The target was the HTH-type transcriptional regulator SarZ.

Target sequence: MNDIELRILVGMHRNINRIDKQTSKIASEHGLTFSQFAVLEALYSKGDMSVGEIREHILSSMGTIPVIINNLVKMKYVQRCSDMHDRRICRMSLTNEGKKIIQEIVPKNKAMIKKYLGVLTEEEKSTLLFLMKKVGGKINEETNTK

Starting minibinder sequence: DDDFDDDFDSDDPYYALYKEIAEYKLRFYYEDFGFYKDNEEARSLLQRAKAAADAGEYAKALELLQRRYDVLARLDQ

Predicted starting complex, target first:
């Protein structure tokens, strides 16, 4: 018996697996693991964040974020915002070297995603995005926001 | 058209799902293995999860990976 909902869910996982595998390959060509790339990308796109904010942003399914961050600090891609009198406001930020490397990777990753989705027409991509938002509950919220 | 290519376990409707999820997590957890190689509990759980996945026991692999995540999450403190 075919379960269309289960097949959709498996398909979602298969596609994200294939995409993230390609992202990992691009990151590895620049000496980064997927997890390291994810942290750098989060800082690049969202700005400075605490360790807790980074963990929440890049998903709970990852390993220990502080160890990954400490490694990125050792690699000189990330720096701590040293507010020594209030640890609750200590933030991680990209160094100039971190900004440079993520700026090299992001366009390559974007091009890979565009190519991966290139089997879809522009209309099909728009429909897929609409359906993903509908499943996630965002469509009902957009009647009141931009 | 049939988008499922799973001719080994048609009696378990979640087999393909658990396989995809386990393989996803194992891939990048092994990329990060060096960061945690000295934590014996986390290392053992990852190795056991890999062994379970290699045996086709993906639900068990996911269970072990969740336990590993919980061990490592405590180290964040």

All structures and binding outcomes described here were computed, not measured.

## Mutant 1: D32→W

D32→W, in helix 2 of the binder, ranked far worse than the starting design. The aspartate had formed hydrogen bonds with target T33 and S35, whereas the mutant could not be placed reliably on the target. A bulky indole probably could not replace a small carboxylate beside these hydroxyl groups.

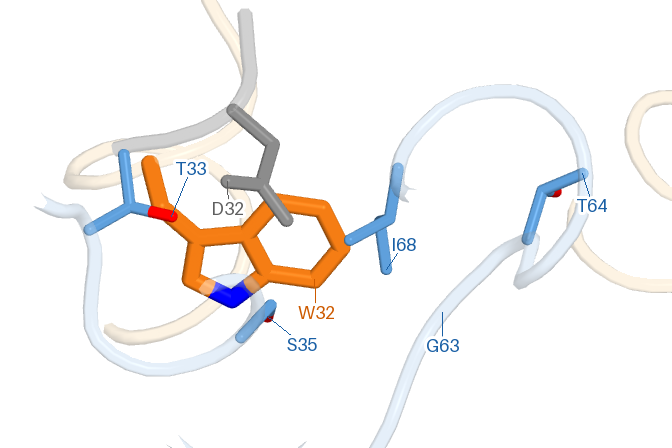
D32→W near target T33, S35 and I68, with the old side chain in gray, the new one in orange and target residues in blue. Each close-up shows one of several predicted models, with close polar atoms joined by dashes; the text follows the consensus of the predictions, so the two can differ.

## Mutant 2: D32→G

With D32→G, the binder ranked far lower than the starting design, again without a dependable binding mode. Glycine cannot crowd the site, so the two mutants together suggested a need for the aspartate's hydrogen bonds to target T33 and S35. Glycine may also have weakened the helix.

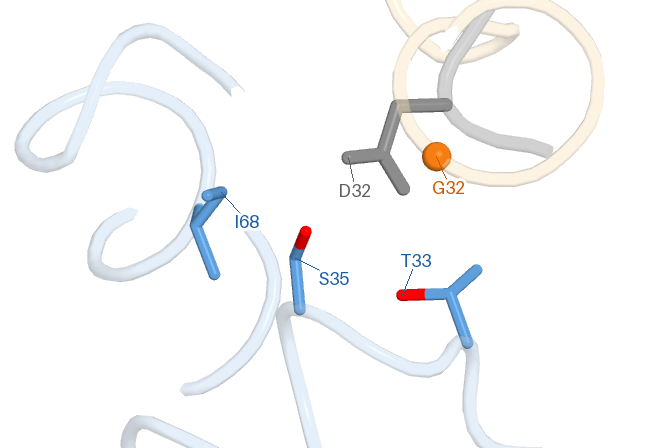
D32→G with target T33, S35 and I68.

## Mutant 3: D5→L, P13→L, Y29→L and Y69→A

Together, D5→L, P13→L, Y29→L and Y69→A ranked better than the starting design and were carried forward. In binder helix 1, D5 had only grazed target R14, whereas L5 lay against target V10 and G11 and made a backbone hydrogen bond to R7. In helix 2, P13 had scarcely reached target L6, but L13 rested against D3, L6 and R7.

Both replaced tyrosines lost hydrogen bonds to the target backbone, Y29 at S61 and Y69, in helix 4, at S60. L29 only brushed target M62, and A69 made no lasting contact. Added nonpolar contact along the target's N-terminal helix may have outweighed these losses, although no substitution was tested alone.

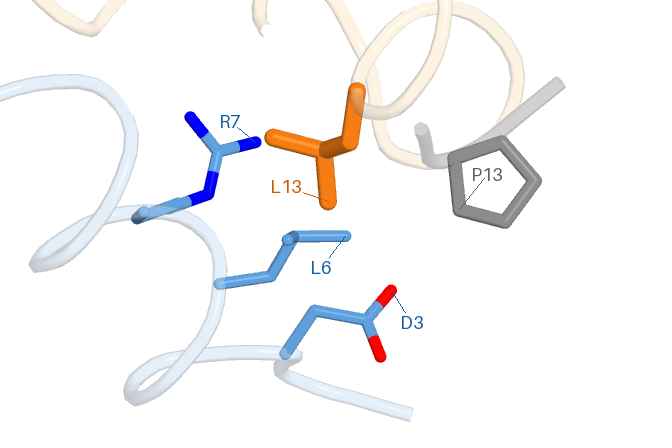
P13→L with target D3, L6 and R7.

## Mutant 4: K25→R

K25→R, in binder helix 2, ranked about the same as the best design so far and was not kept. The lysine had made a glancing contact with target S61, and the arginine had no persistent partner. Exchanging one positive side chain for another at the margin of the interface appeared to matter little.

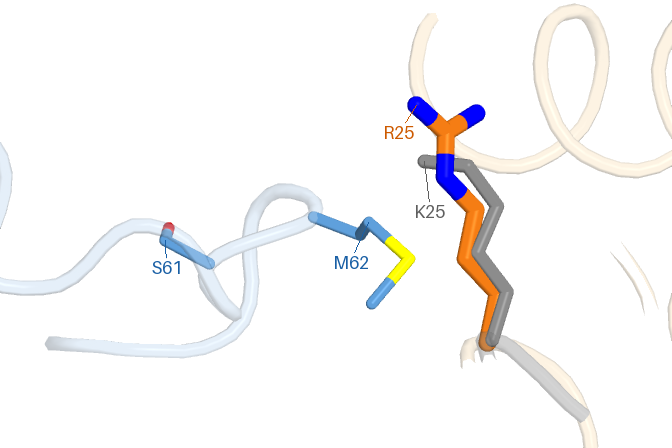
K25→R with target S61 and M62.

## Mutant 5: L5→I

Predicted affinity was essentially unchanged by L5→I, and leucine was retained. The isoleucine, in binder helix 1, only skimmed target R14, giving up the contacts with V10 and G11 and the backbone hydrogen bond to R7. That these losses cost so little suggested that the leucine's particular contacts were dispensable.

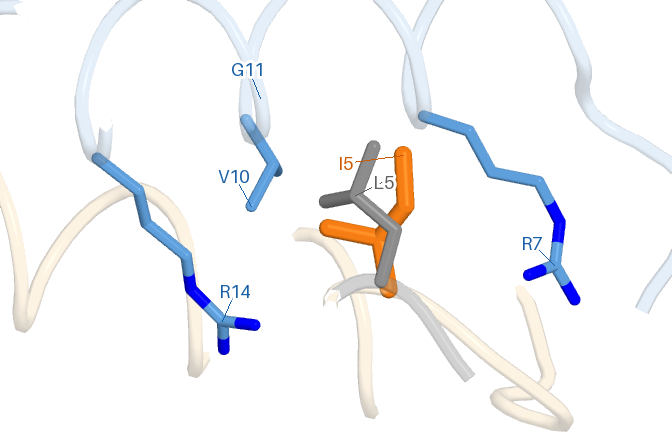
L5→I with target R7, V10, G11 and R14.

## Mutant 6: L13→Y

The L13→Y mutant ranked level with the best design so far and was set aside. Tyrosine covered the same target residues as leucine, D3, L6 and R7, without adding a hydrogen bond. This patch seemed to accommodate an aliphatic or aromatic side chain equally well.

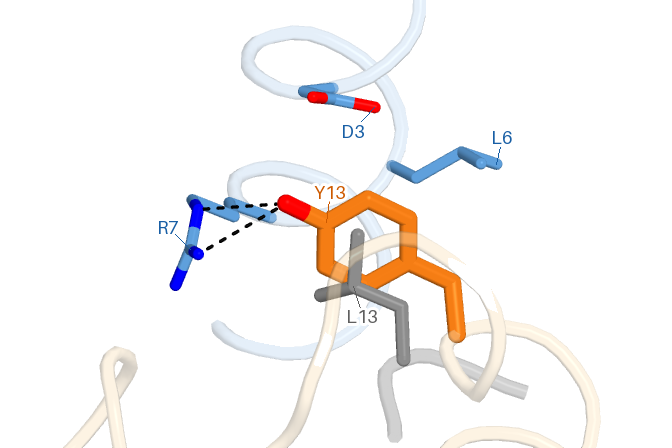
L13→Y with target D3, L6 and R7.

## Mutant 7: S10→T, Y24→N and F35→M

S10→T, Y24→N and F35→M, all in binder helix 2, were jointly predicted to stabilize the complex, and the mutant became the best design so far. S10 had only loosely approached the target's N-terminus, whereas T10 formed a hydrogen bond with target D3. N24 preserved the tyrosine's hydrogen bond to target D20 and added one to N17, as suits an amide that can both donate and accept.

M35 kept the phenylalanine's contacts with target I68 and N71 and exchanged V67 for Q36. The new hydrogen bonds and the flexibility of methionine were all plausible contributors, but their effects could not be separated.

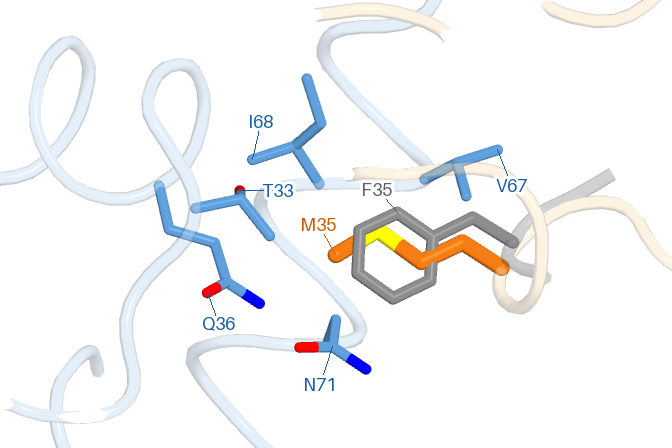
F35→M with target T33, Q36, V67, I68 and N71.

## Mutant 8: F4→D

F4→D ranked higher than the best design so far and was adopted. The phenylalanine, in binder helix 1, had lain against target G11, R14 and R18, with a backbone hydrogen bond to R14. The aspartate instead formed a salt bridge with R14, and binder L13 regained a contact with target D3. This lone substitution suggested that the arginine-rich surface was better served by opposite charge than by aromatic bulk.

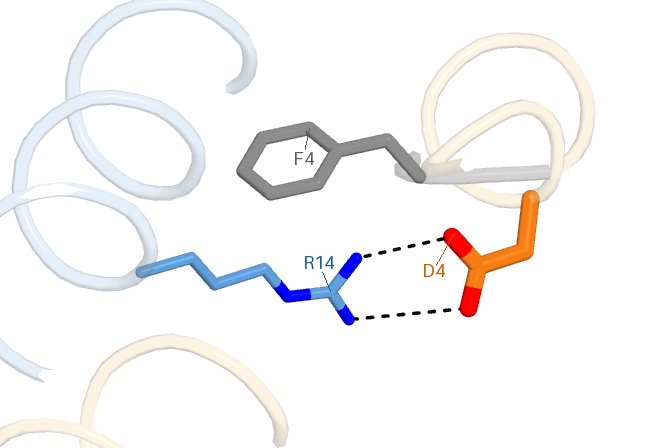
F4→D with target R14, the old binder superimposed on the new pose.

## Mutant 9: K25→R

In this newer background, K25→R ranked about equal to the best design so far, and lysine stayed. Where lysine had grazed target S61, arginine now leaned on M62, as did binder L29. The extra contact with this target loop brought no evident gain in predicted affinity.

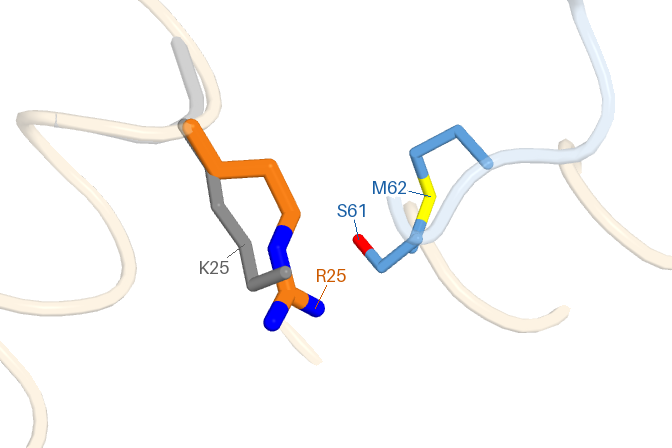
K25→R with target S61 and M62.

## Mutant 10: L5→V, L13→G, E20→W and F28→L

The combination of L5→V, L13→G, E20→W and F28→L ranked far worse than the best design so far and was discarded. No reliable complex was obtained, leaving only the earlier contacts to interpret. Binder E20, in helix 2, had formed a salt bridge with target R14 and hydrogen bonds with N17, a charged role that tryptophan cannot fill. Glycine removed the side chain that had covered target D3, L6 and R7.

The other substitutions were chemically milder, affecting binder L5 beside target V10 and binder F28 beside target F34 and M62. E20→W and L13→G were therefore the likelier causes, though neither was isolated.

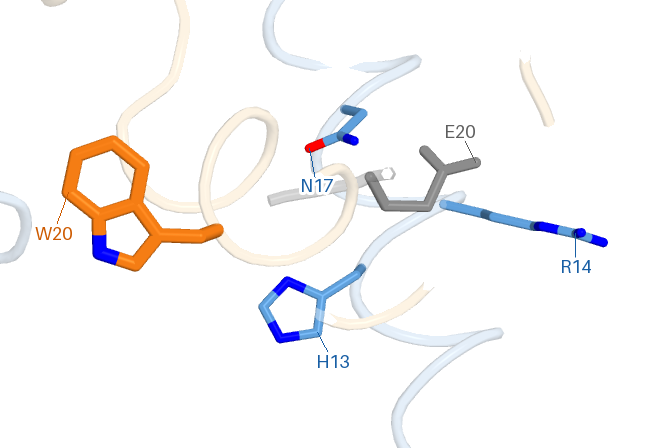
E20→W with target H13, R14 and N17, the mutant superimposed on the earlier design's pose.

## Mutant 11: D6→E and L72→V

Predicted affinity was lower with D6→E and L72→V than for the best design so far, and neither was kept. In binder helix 1, E6 remained as marginal to target M1 and R7 as the aspartate had been. In helix 4, V72 settled against target G63 and T64, where leucine had only brushed T64.

These local changes did not explain the decline. Elsewhere, however, binder D2 and D4 lost their salt bridges to target R18 and R14, respectively, and binder N24 lost its hydrogen bond to target D20, which may have outweighed the added contact.

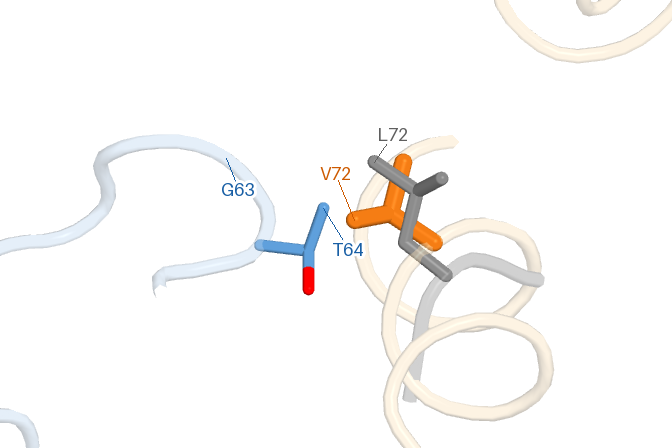
L72→V with target G63 and T64.

## Mutant 12: D4→S, D7→Y, I21→T and E31→K

A mutant carrying D4→S, D7→Y, I21→T and E31→K ranked far below the best design so far and was dropped. Its position on the target was too uncertain to assign contacts. Serine removed the charge that had paired binder D4 with target R14, and threonine reduced the nonpolar surface that binder I21 had offered to target H13. Binder D7 had been only peripheral to target R7.

Binder E31 had formed hydrogen bonds with target S24 and the backbone of F34, which a lysine, unable to accept such bonds, was unlikely to reproduce. Any of these changes could have contributed.

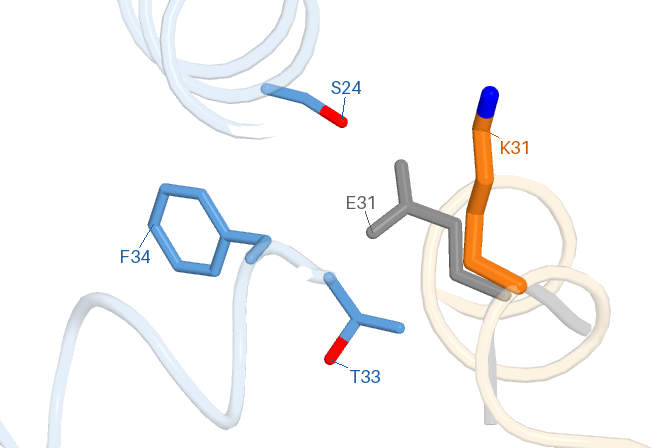
E31→K with target S24, T33 and F34.

## Mutant 13: D12→E, A73→E and D76→A

D12→E, A73→E and D76→A were together predicted to destabilize the complex relative to the best design so far, and the mutant was not retained. Binder positions 12 and 73 made no sustained target contact before or after. D76, in helix 4, had formed a salt bridge with target R55 and touched P66, and alanine did neither. Binder R27 also came close to the similarly charged target K21. The lost salt bridge was the most direct explanation, though not a proven one.

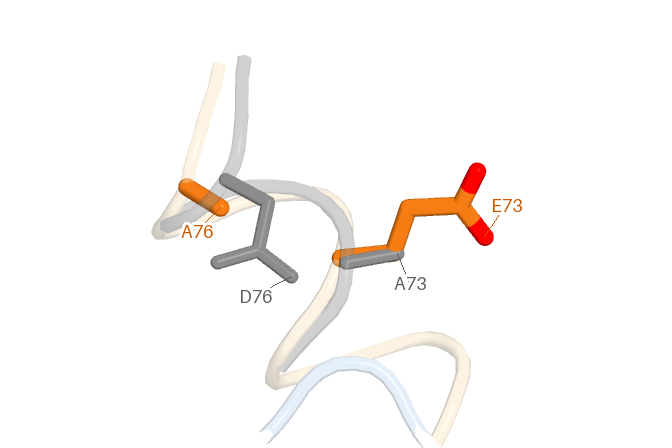
D76→A and A73→E, with the old binder superimposed on the new pose and no target residue near enough to be drawn.

## Mutant 14: L5→D and N24→D

Pairing L5→D with N24→D gave a far lower predicted affinity than the best design so far, which remained in place. Binder D24 still touched target N17 but lost the asparagine's hydrogen bonds to N17 and D20, and its negative charge now sat close to that of target D20.

Binder D5 made no stable contact, and the salt bridges from binder D2 and D4 to the R14/R18 patch of the target disappeared. Because L5→I had shed the leucine's contacts at little cost, repulsion at position 24 and the lost salt bridges seemed the more probable causes.

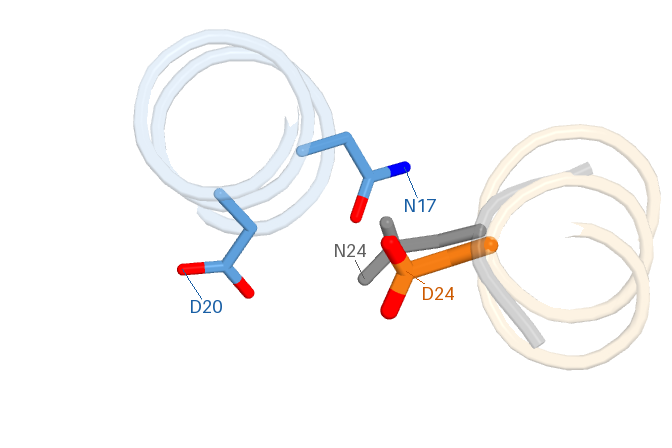
N24→D with target N17 and D20.

## Mutant 15: M35→F and D76→A

M35→F with D76→A ranked far worse than the best design so far and was not carried forward. Binder F35 kept contact with target Q36 and N71 but traded I68 for T33. A76 again lacked the salt bridge to target R55, and binder N24 lost its hydrogen bond to target D20. Both mutants containing D76→A had now ranked lower, supporting a role for that charge pair, while the rigid ring at position 35 may have added to the penalty.

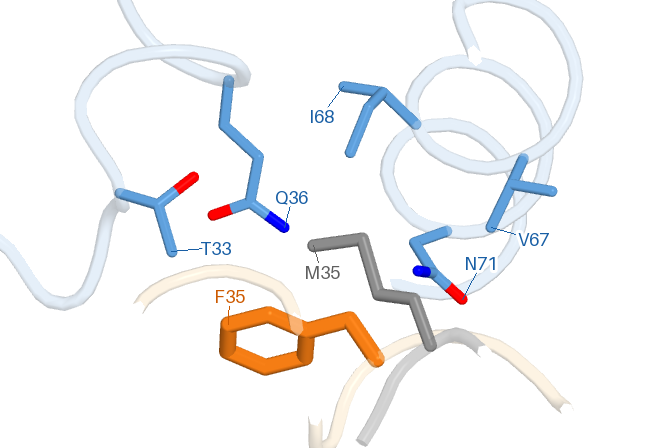
M35→F with target T33, Q36, V67, I68 and N71.

## Mutant 16: F28→I and A73→E

F28→I and A73→E together ranked higher than the best design so far and were kept. Binder I28, in helix 2, maintained the phenylalanine's contact with target F34 but no longer reached M62. In helix 4, E73 just touched target G63, whereas alanine had no steady partner.

New contacts appeared between binder D32 and target I68, binder A69 and target M62, and binder L72 and target G63. The smaller side chain at position 28 may have let the binder settle closer to this loop, but the credit could not be assigned to either substitution.

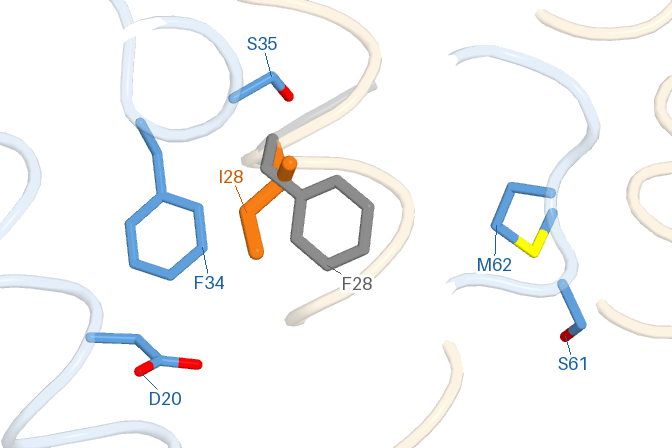
F28→I with target D20, F34, S35, S61 and M62.

## Final design and target preferences

Mutant 16 was the best design overall, ranking far better than the starting design, with a confidently predicted interface.

Final sequence: DDDDLDDFDTDDLYYALYKEIAENKLRILYEDFGMYKDNEEARSLLQRAKAAADAGEYAKALELLQRRADVLERLDQ

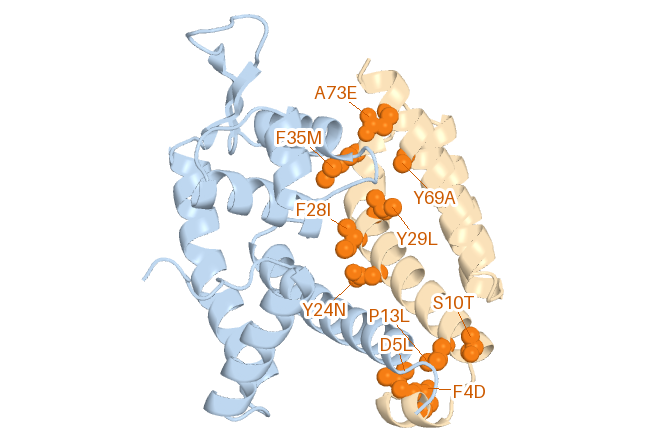
The final complex, with the target in pale blue, the binder in pale orange and side chains that differ from the starting design as orange spheres.

The predictions favored acidic binder residues opposite the target's arginines: D2 at R14 and R18, D4 and E20 at R14, and D76 at R55. They also favored hydrogen-bonding side chains, namely T10 at target D3, a neutral N24 at target N17 and D20, E31 at target S24 and the F34 backbone, and D32 at target T33 and S35. Only D4 and D32 among these were supported by single substitutions.

The favored nonpolar contacts came from binder L13, Y14, L17 and I21 along the target's N-terminal helix, I28 at target F34, and M35 at target Q36, I68 and N71. Isoleucine at binder position 5, tyrosine at 13 and arginine at 25 were tolerated without predicted benefit. The predictions argued against tryptophan or glycine at position 32 and, on evidence from combined substitutions, against a negative charge facing target D20 or removal of the carboxylates at binder positions 4, 20, 31 and 76.